Student: The target is a RelE/ParE family toxin of a type II toxin-antitoxin system from Sphingobacteriaceae: MNHILRYSPDAETDLDEIDEYYTDISSSVVKNFFKEFFETIAFIEQDPKLFQVRYRGIRIAPMYRYPYGIHYIHNQNSITILRVLHTKRYFK

The starting nanobody, numbered sequentially along its chain, is: QVQLQESGGGLVQAGGSLRLSCTYSGQTSNIYALGWFRQAPGKERETVATIAVSYDRTQYADAVKGRFTISRDNAKDTVYLEMNSLKPEDTAVYYCASYTFSSWRSVSRNWGQGTQVTVSS

Folding the sequences together gives this model.
């Protein structure tokens, strides 16, 4: 489990928008979202091939309580988070 | 900030058992995981076990798998490390840690003071 984890610029934007969106609703909602986000990242790091390739080499790790998926690629010793998208926005 | 307090360390014979406890307090709402680390003299601090708070998912270092168990009691804000079949190689200062975030860009780890575990042959 020796993988370099990176975020694409698009993923960083996605996360900033999610943070801003849920912070406007409630501080507890945004905290719970990111607790689950980091736990899902840990699943990916432990077993990068756990989730099937869905398109163009990209895998999607679904979050449990939130209608979001973490879109990522795994290449040898690296994991790149490409997008964090609501389920209605997949495959963009 | 999160404050952490370890207890339960001591001297034990090889093959024996110990249970470490760690109470955590302060700004605990942002904790997403808790862990136990250890540091033997002249060595770098290493991960022993972690537990994620949402689903109680655990992860262990290879050297302790099958012998150590991490668990959590959220009613008591306490994380435990049950150590069985102890070996002299397990001798170290054991540290409790909390993993927190203030944003997705800002994660941090807070440490307790450590508790000494000494396993005699």

Tutor: Every structure and binding effect here is predicted by computation rather than measured in a laboratory.

Student: In the model, do the binder changes Ser54→Arg and Trp104→Asn tighten or loosen the complex?

Tutor: They loosen it greatly, leaving no reliable pose. Ser54 in CDR2 hydrogen-bonds to the target's Glu39. Trp104 in CDR3 lies against target Leu15, Phe34 and Phe38 and hydrogen-bonds to Asp16. Asparagine probably cannot cover that greasy patch, though this pair cannot assign blame.

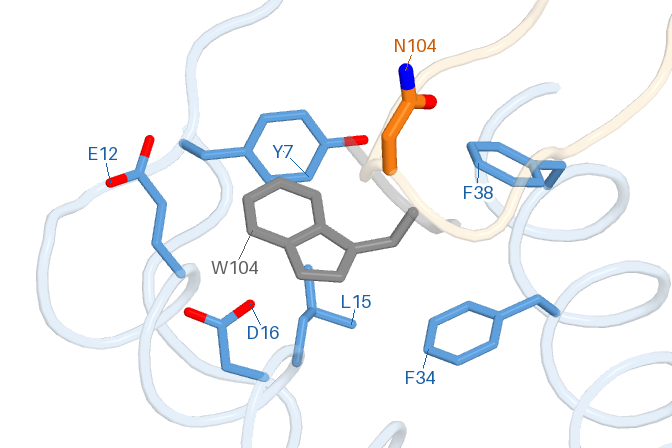
Trp104→Asn overlaid on the earlier pose near target Leu15, Asp16 and Phe34, with the old side chain gray, the new orange and target residues blue. Dashes in these pictures mark polar contacts in a single prediction; a bond that most other predictions lack is treated as absent in the text.

Student: Should I expect Tyr55→Trp to leave binding intact?

Tutor: Yes, predicted binding is about the same. This CDR2 ring keeps its contact with the target's Tyr64 and reaches Arg65, without evident benefit. Tyrosine stays.

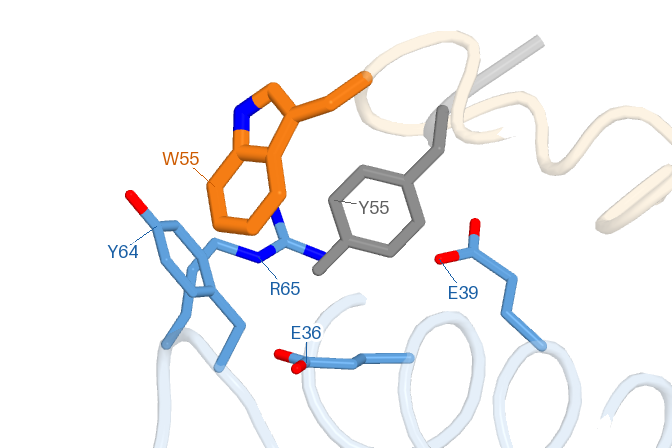
Tyr55→Trp near target Tyr64 and Arg65.

Student: Can you tell me whether Asp56→Gly with Tyr99→Arg damages the interface?

Tutor: No, binding likely holds. Position 56 in CDR2 has no lasting target contact either way, and Arg99 in CDR3 only grazes the target. Both seem peripheral, and neither change is kept.

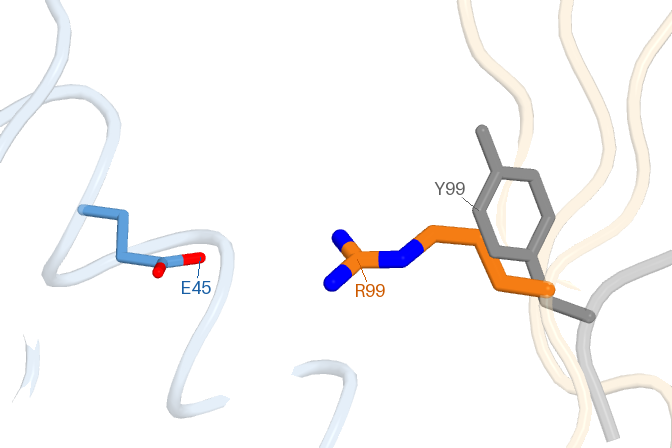
Tyr99→Arg near target Glu45.

Student: Does Tyr55→His strengthen the binder's hold?

Tutor: No, modelled binding stays roughly level. Like tryptophan, histidine meets target Tyr64 and Arg65, suggesting that various rings serve in this design. We keep tyrosine.

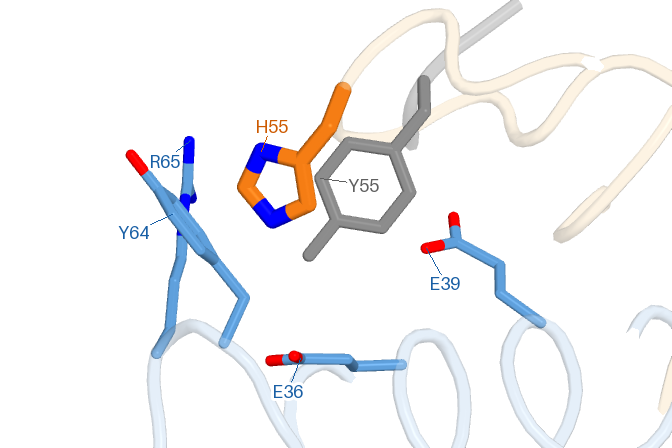
Tyr55→His near target Tyr64 and Arg65.

Student: Is the Ala52→Gly variant a stronger or weaker binder than the running best?

Tutor: Stronger, by prediction, so it becomes the running best. Alanine in CDR2 rests against the target's Glu39. Glycine hardly reaches it, but binder Tyr55 gains a backbone hydrogen bond to that glutamate, perhaps because the loop settles differently.

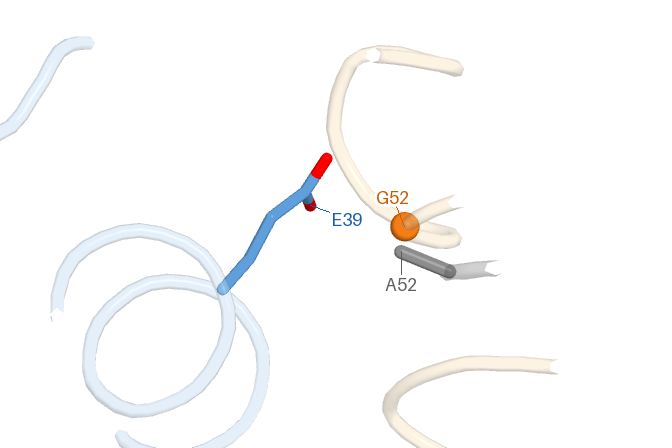
Ala52→Gly beside target Glu39.

Student: If the running best acquires Gly52→Val and Arg57→Leu, which way would binding move?

Tutor: Downward, most likely, so both are dropped. Valine presses on target Glu39, and leucine keeps arginine's contact with target Phe43. But binder Tyr55 loses its new hydrogen bond, and Ser29 and Asn30 in CDR1 lose target Lys35 and Lys31. Either change could have shifted the fit.

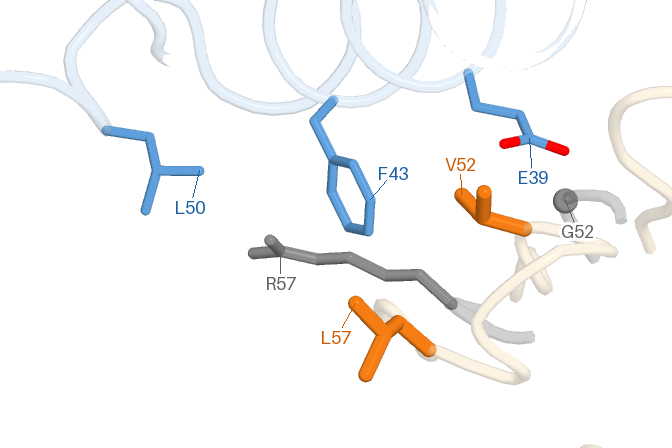
Arg57→Leu and Gly52→Val near target Glu39 and Phe43.

Student: Do Ile31→Leu and Gln59→Phe tighten or loosen the modelled complex?

Tutor: They tighten it, and both are carried forward. Position 31 in CDR1 only brushes target Lys35 either way. In CDR2, Phe59 keeps glutamine's contact with target Gln46 and adds Phe43, while binder Thr50 gains a hydrogen bond to Gln46. Ring against ring is a plausible gain, though not isolated here.

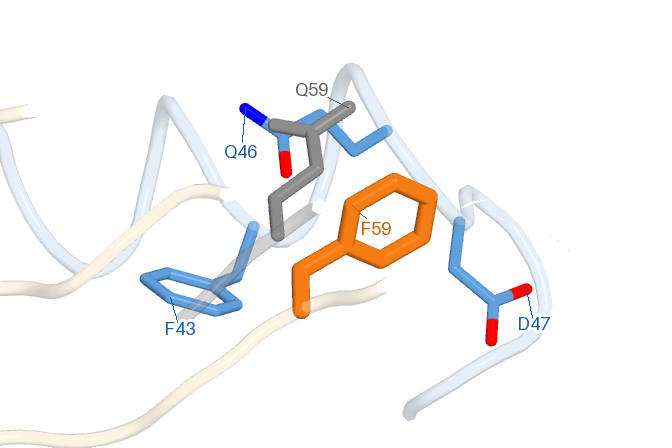
Gln59→Phe near target Phe43 and Gln46.

Student: Should I expect Tyr32→Val with Arg57→Gln to change binding?

Tutor: Yes, much for the worse in the prediction, so neither stays. Valine in CDR1 still touches target Lys35 and Phe38, but offers less surface than a ring. Gln57 retains target Phe43 while losing arginine's salt bridge to Glu39 and hydrogen bond to Thr40. Either loss could matter.

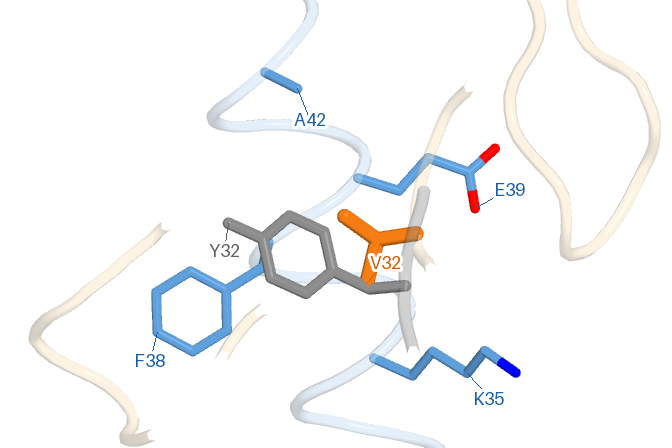
Tyr32→Val near target Lys35, Phe38 and Glu39.

Student: Do Gly52→His and Ser54→Arg damage the interface?

Tutor: No, they likely benefit binding, giving a new running best. Histidine nestles against target Phe38, Glu39 and Ala42, where glycine made only glancing contact. Arg54 gives up serine's hydrogen bonds to Glu39 and lies against the target's Asn32. The broader contact at 52 may outweigh that loss, but the credit belongs to the pair.

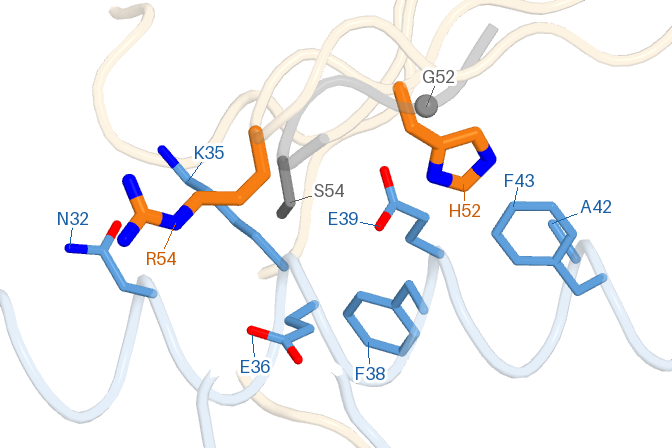
Ser54→Arg and Gly52→His near target Asn32, Phe38, Glu39 and Ala42.

Student: Do Tyr55→Ile and Phe101→Leu strengthen the hold?

Tutor: No, predicted binding gets far weaker, with no trustworthy pose, and both are discarded. Tyr55 now hydrogen-bonds to target Glu36 and touches Glu39, Tyr64 and Arg65. Phe101 in CDR3 sits among target Lys31, Phe34, Lys35 and Phe38. Branched aliphatic chains may poorly replace these flat rings.

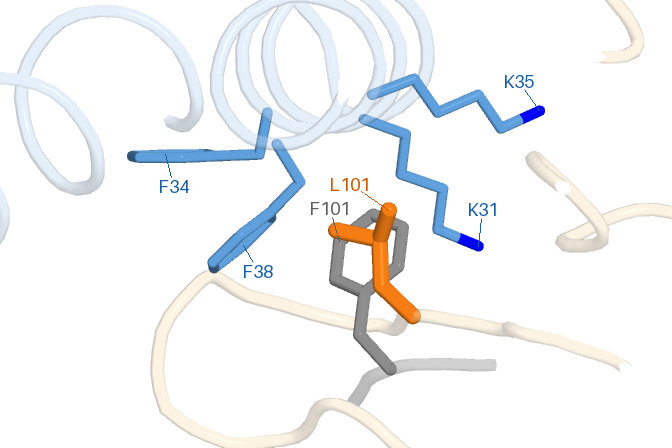
Phe101→Leu among target Lys31, Phe34, Lys35 and Phe38.

Student: Which describes Tyr32→Asn with Tyr55→Leu, a stronger binder or a weaker one?

Tutor: Far weaker, in the model, and its placement is uncertain, so we keep neither. Asparagine removes the ring lying against target Lys35 and Phe38, and leucine cannot hydrogen-bond to target Glu36 through its side chain. Their effects cannot be separated.

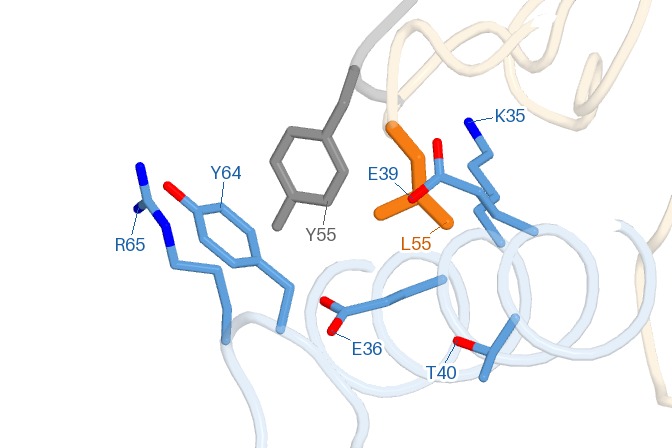
Tyr55→Leu overlaid on the earlier pose near target Glu36, Tyr64 and Arg65.

Student: Suppose the running best acquires Tyr32→Lys and Tyr55→Trp. Where does binding go?

Tutor: Steeply downward, most likely, with no dependable pose; both are dropped. Lysine would bring positive charge beside the target's Lys35. Trp55 was tolerated earlier, which casts suspicion on position 32, but Tyr55 has since gained its bond to target Glu36, so either may contribute.

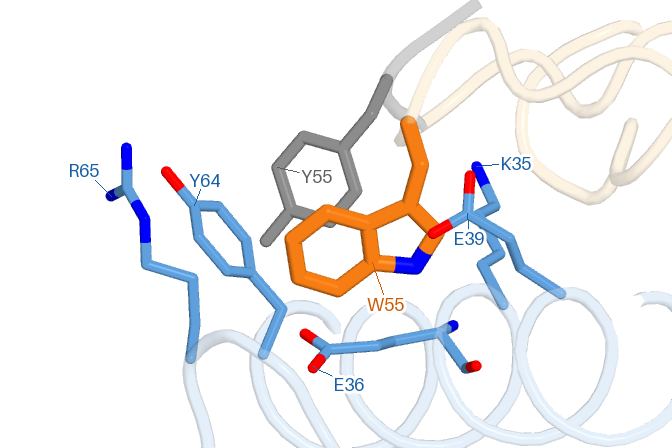
Tyr55→Trp overlaid on the earlier pose near target Glu36, Tyr64 and Arg65.

Student: Does Trp104→Thr tighten or loosen the computed complex?

Tutor: It loosens it drastically, and no convincing pose remains. Tryptophan spans target Tyr7, Glu12, Leu15 and Phe34 while hydrogen-bonding to Asp16. Threonine is presumably too small to do that. This lone change marks Trp104 as a predicted anchor, and it stays.

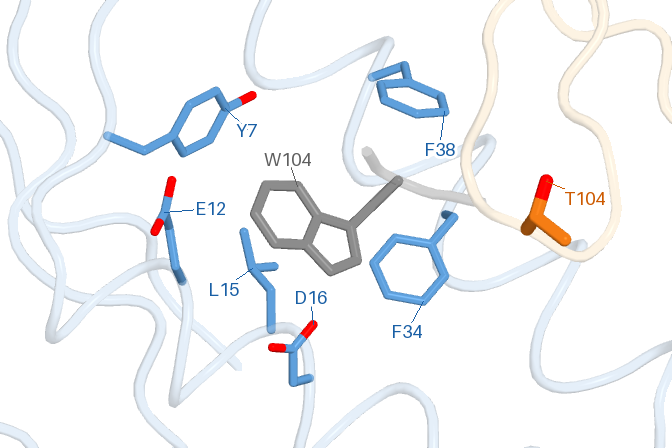
Trp104→Thr overlaid on the earlier pose near target Tyr7, Leu15, Asp16 and Phe34.

Student: Should I expect Phe59→Gln to leave binding intact?

Tutor: No, expect a change for the worse. Restoring glutamine keeps target Gln46 but loses Ala42 and Phe43. This isolates the phenylalanine's contribution, probably from covering those nonpolar residues, and we retain it.

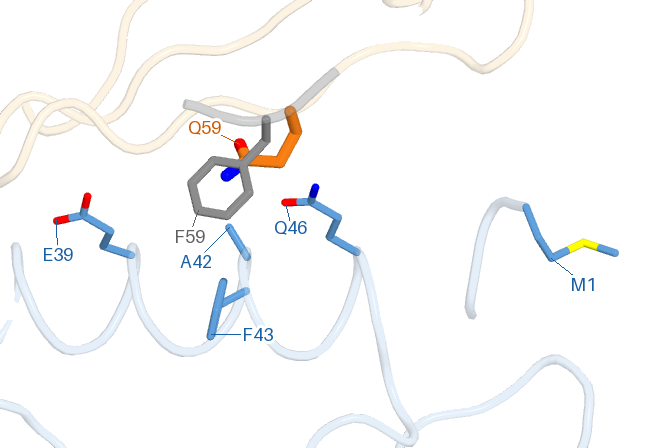
Phe59→Gln near target Ala42, Phe43 and Gln46.

Student: Would Phe59→Tyr with Trp104→Asn damage the interface?

Tutor: Yes, binding likely suffers badly, and the model cannot place the binder securely. Losing tryptophan's contacts around target Leu15 and Asp16 could explain that alone, so we learn little about tyrosine beside target Phe43. Neither is kept.

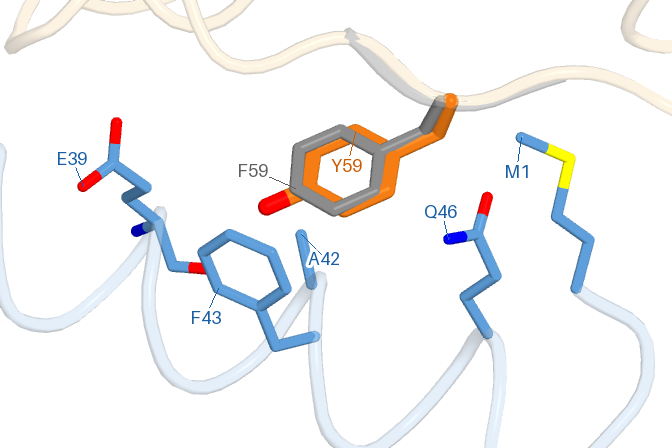
Phe59→Tyr overlaid on the earlier pose near target Ala42, Phe43 and Gln46.

Student: Does Arg57→Ser strengthen the hold?

Tutor: No, predicted binding stays about where it was. Serine still touches target Glu39 and Phe43 and adds hydrogen bonds to Glu39, while binder Tyr55 loses target Arg65. Positive charge seems dispensable at 57 in this design, though arginine remains.

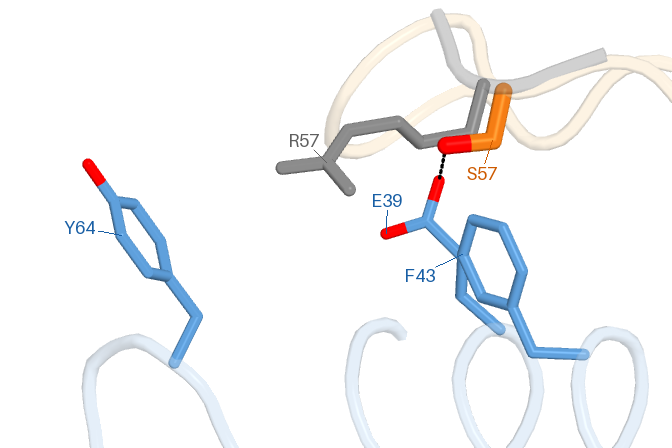
Arg57→Ser near target Glu39 and Phe43.

Student: Is the Arg105→Leu variant a stronger or weaker binder?

Tutor: Much weaker, computationally, with no reliable pose. Arg105 in CDR3 forms a salt bridge with the target's Asp16, which leucine cannot do. That charge pairing appears important, so arginine stays.

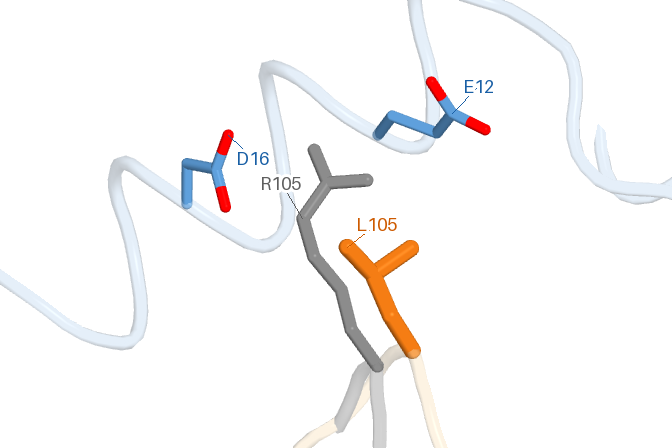
Arg105→Leu near target Glu12 and Asp16.

Student: With Phe59→Leu and Phe101→Tyr, which way would binding move?

Tutor: Far downward, most likely, so both are rejected. Leucine keeps the same target neighbours, but Tyr101 holds only Phe34 and Phe38, losing Lys31 and Lys35. Binder His52 also slips off target Phe38 and Ala42. The added hydroxyl may fit poorly, although leucine could share the blame.

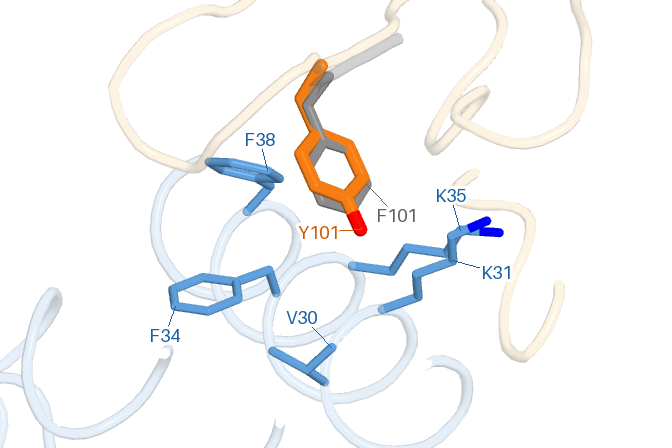
Phe101→Tyr near target Lys31, Phe34, Lys35 and Phe38.

Student: Do Trp104→Leu and Val107→Met tighten or loosen the modelled complex?

Tutor: They loosen it, and the binder sits differently. Leu104 makes no lasting target contact, while position 107 in CDR3 moves from target Phe38 to Ala42, Phe43 and Gln46. Greasiness alone apparently cannot replace tryptophan, though methionine may also drive the shift. Neither stays.

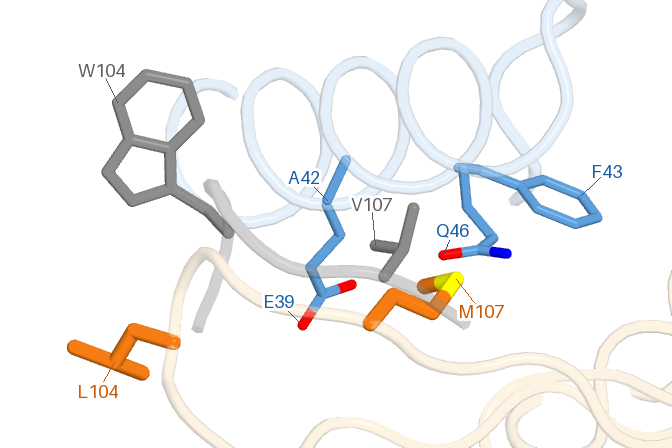
Trp104→Leu and Val107→Met, with the old binder overlaid on the new pose near target Ala42, Phe43 and Gln46.

Student: Which design is best overall?

Tutor: The one carrying Ile31→Leu, Ala52→His, Ser54→Arg and Gln59→Phe, predicted to bind far better than the start, with a confident interface: QVQLQESGGGLVQAGGSLRLSCTYSGQTSNLYALGWFRQAPGKERETVATIHVRYDRTFYADAVKGRFTISRDNAKDTVYLEMNSLKPEDTAVYYCASYTFSSWRSVSRNWGQGTQVTVSS

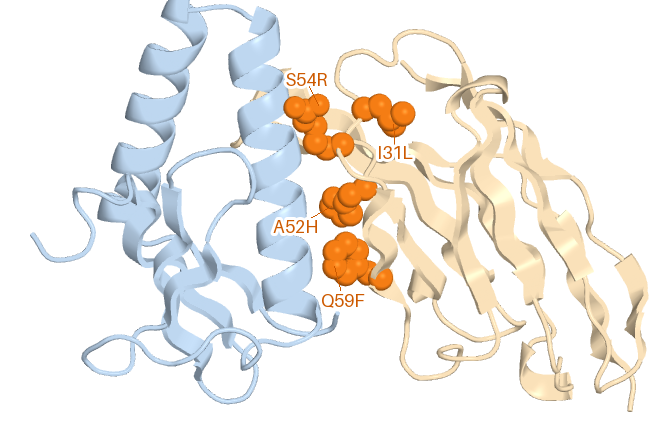
The final complex, with the target pale blue, the binder pale orange and side chains that differ from the start as orange spheres.

Student: What does this target want from a binder?

Tutor: The predictions favor aromatic cover for its helical face, supported by polar partners. The clearest cases are the binder's Trp104 over target Leu15 and Phe34, Arg105 paired with target Asp16, and Phe59 against target Ala42 and Phe43.

With less certainty, because the evidence comes from paired changes, they favor Phe101 and Tyr32 around target Lys35 and Phe38, and His52 together with Arg54. Position 55 accepted other rings early on, but its tyrosine later bonds to target Glu36. Positions 56, 57 and 99 look more forgiving.

The predictions argue against shrinking Trp104, removing the charge at 105 or returning 59 to glutamine, and they suggest caution about replacing the rings at 32, 55 and 101.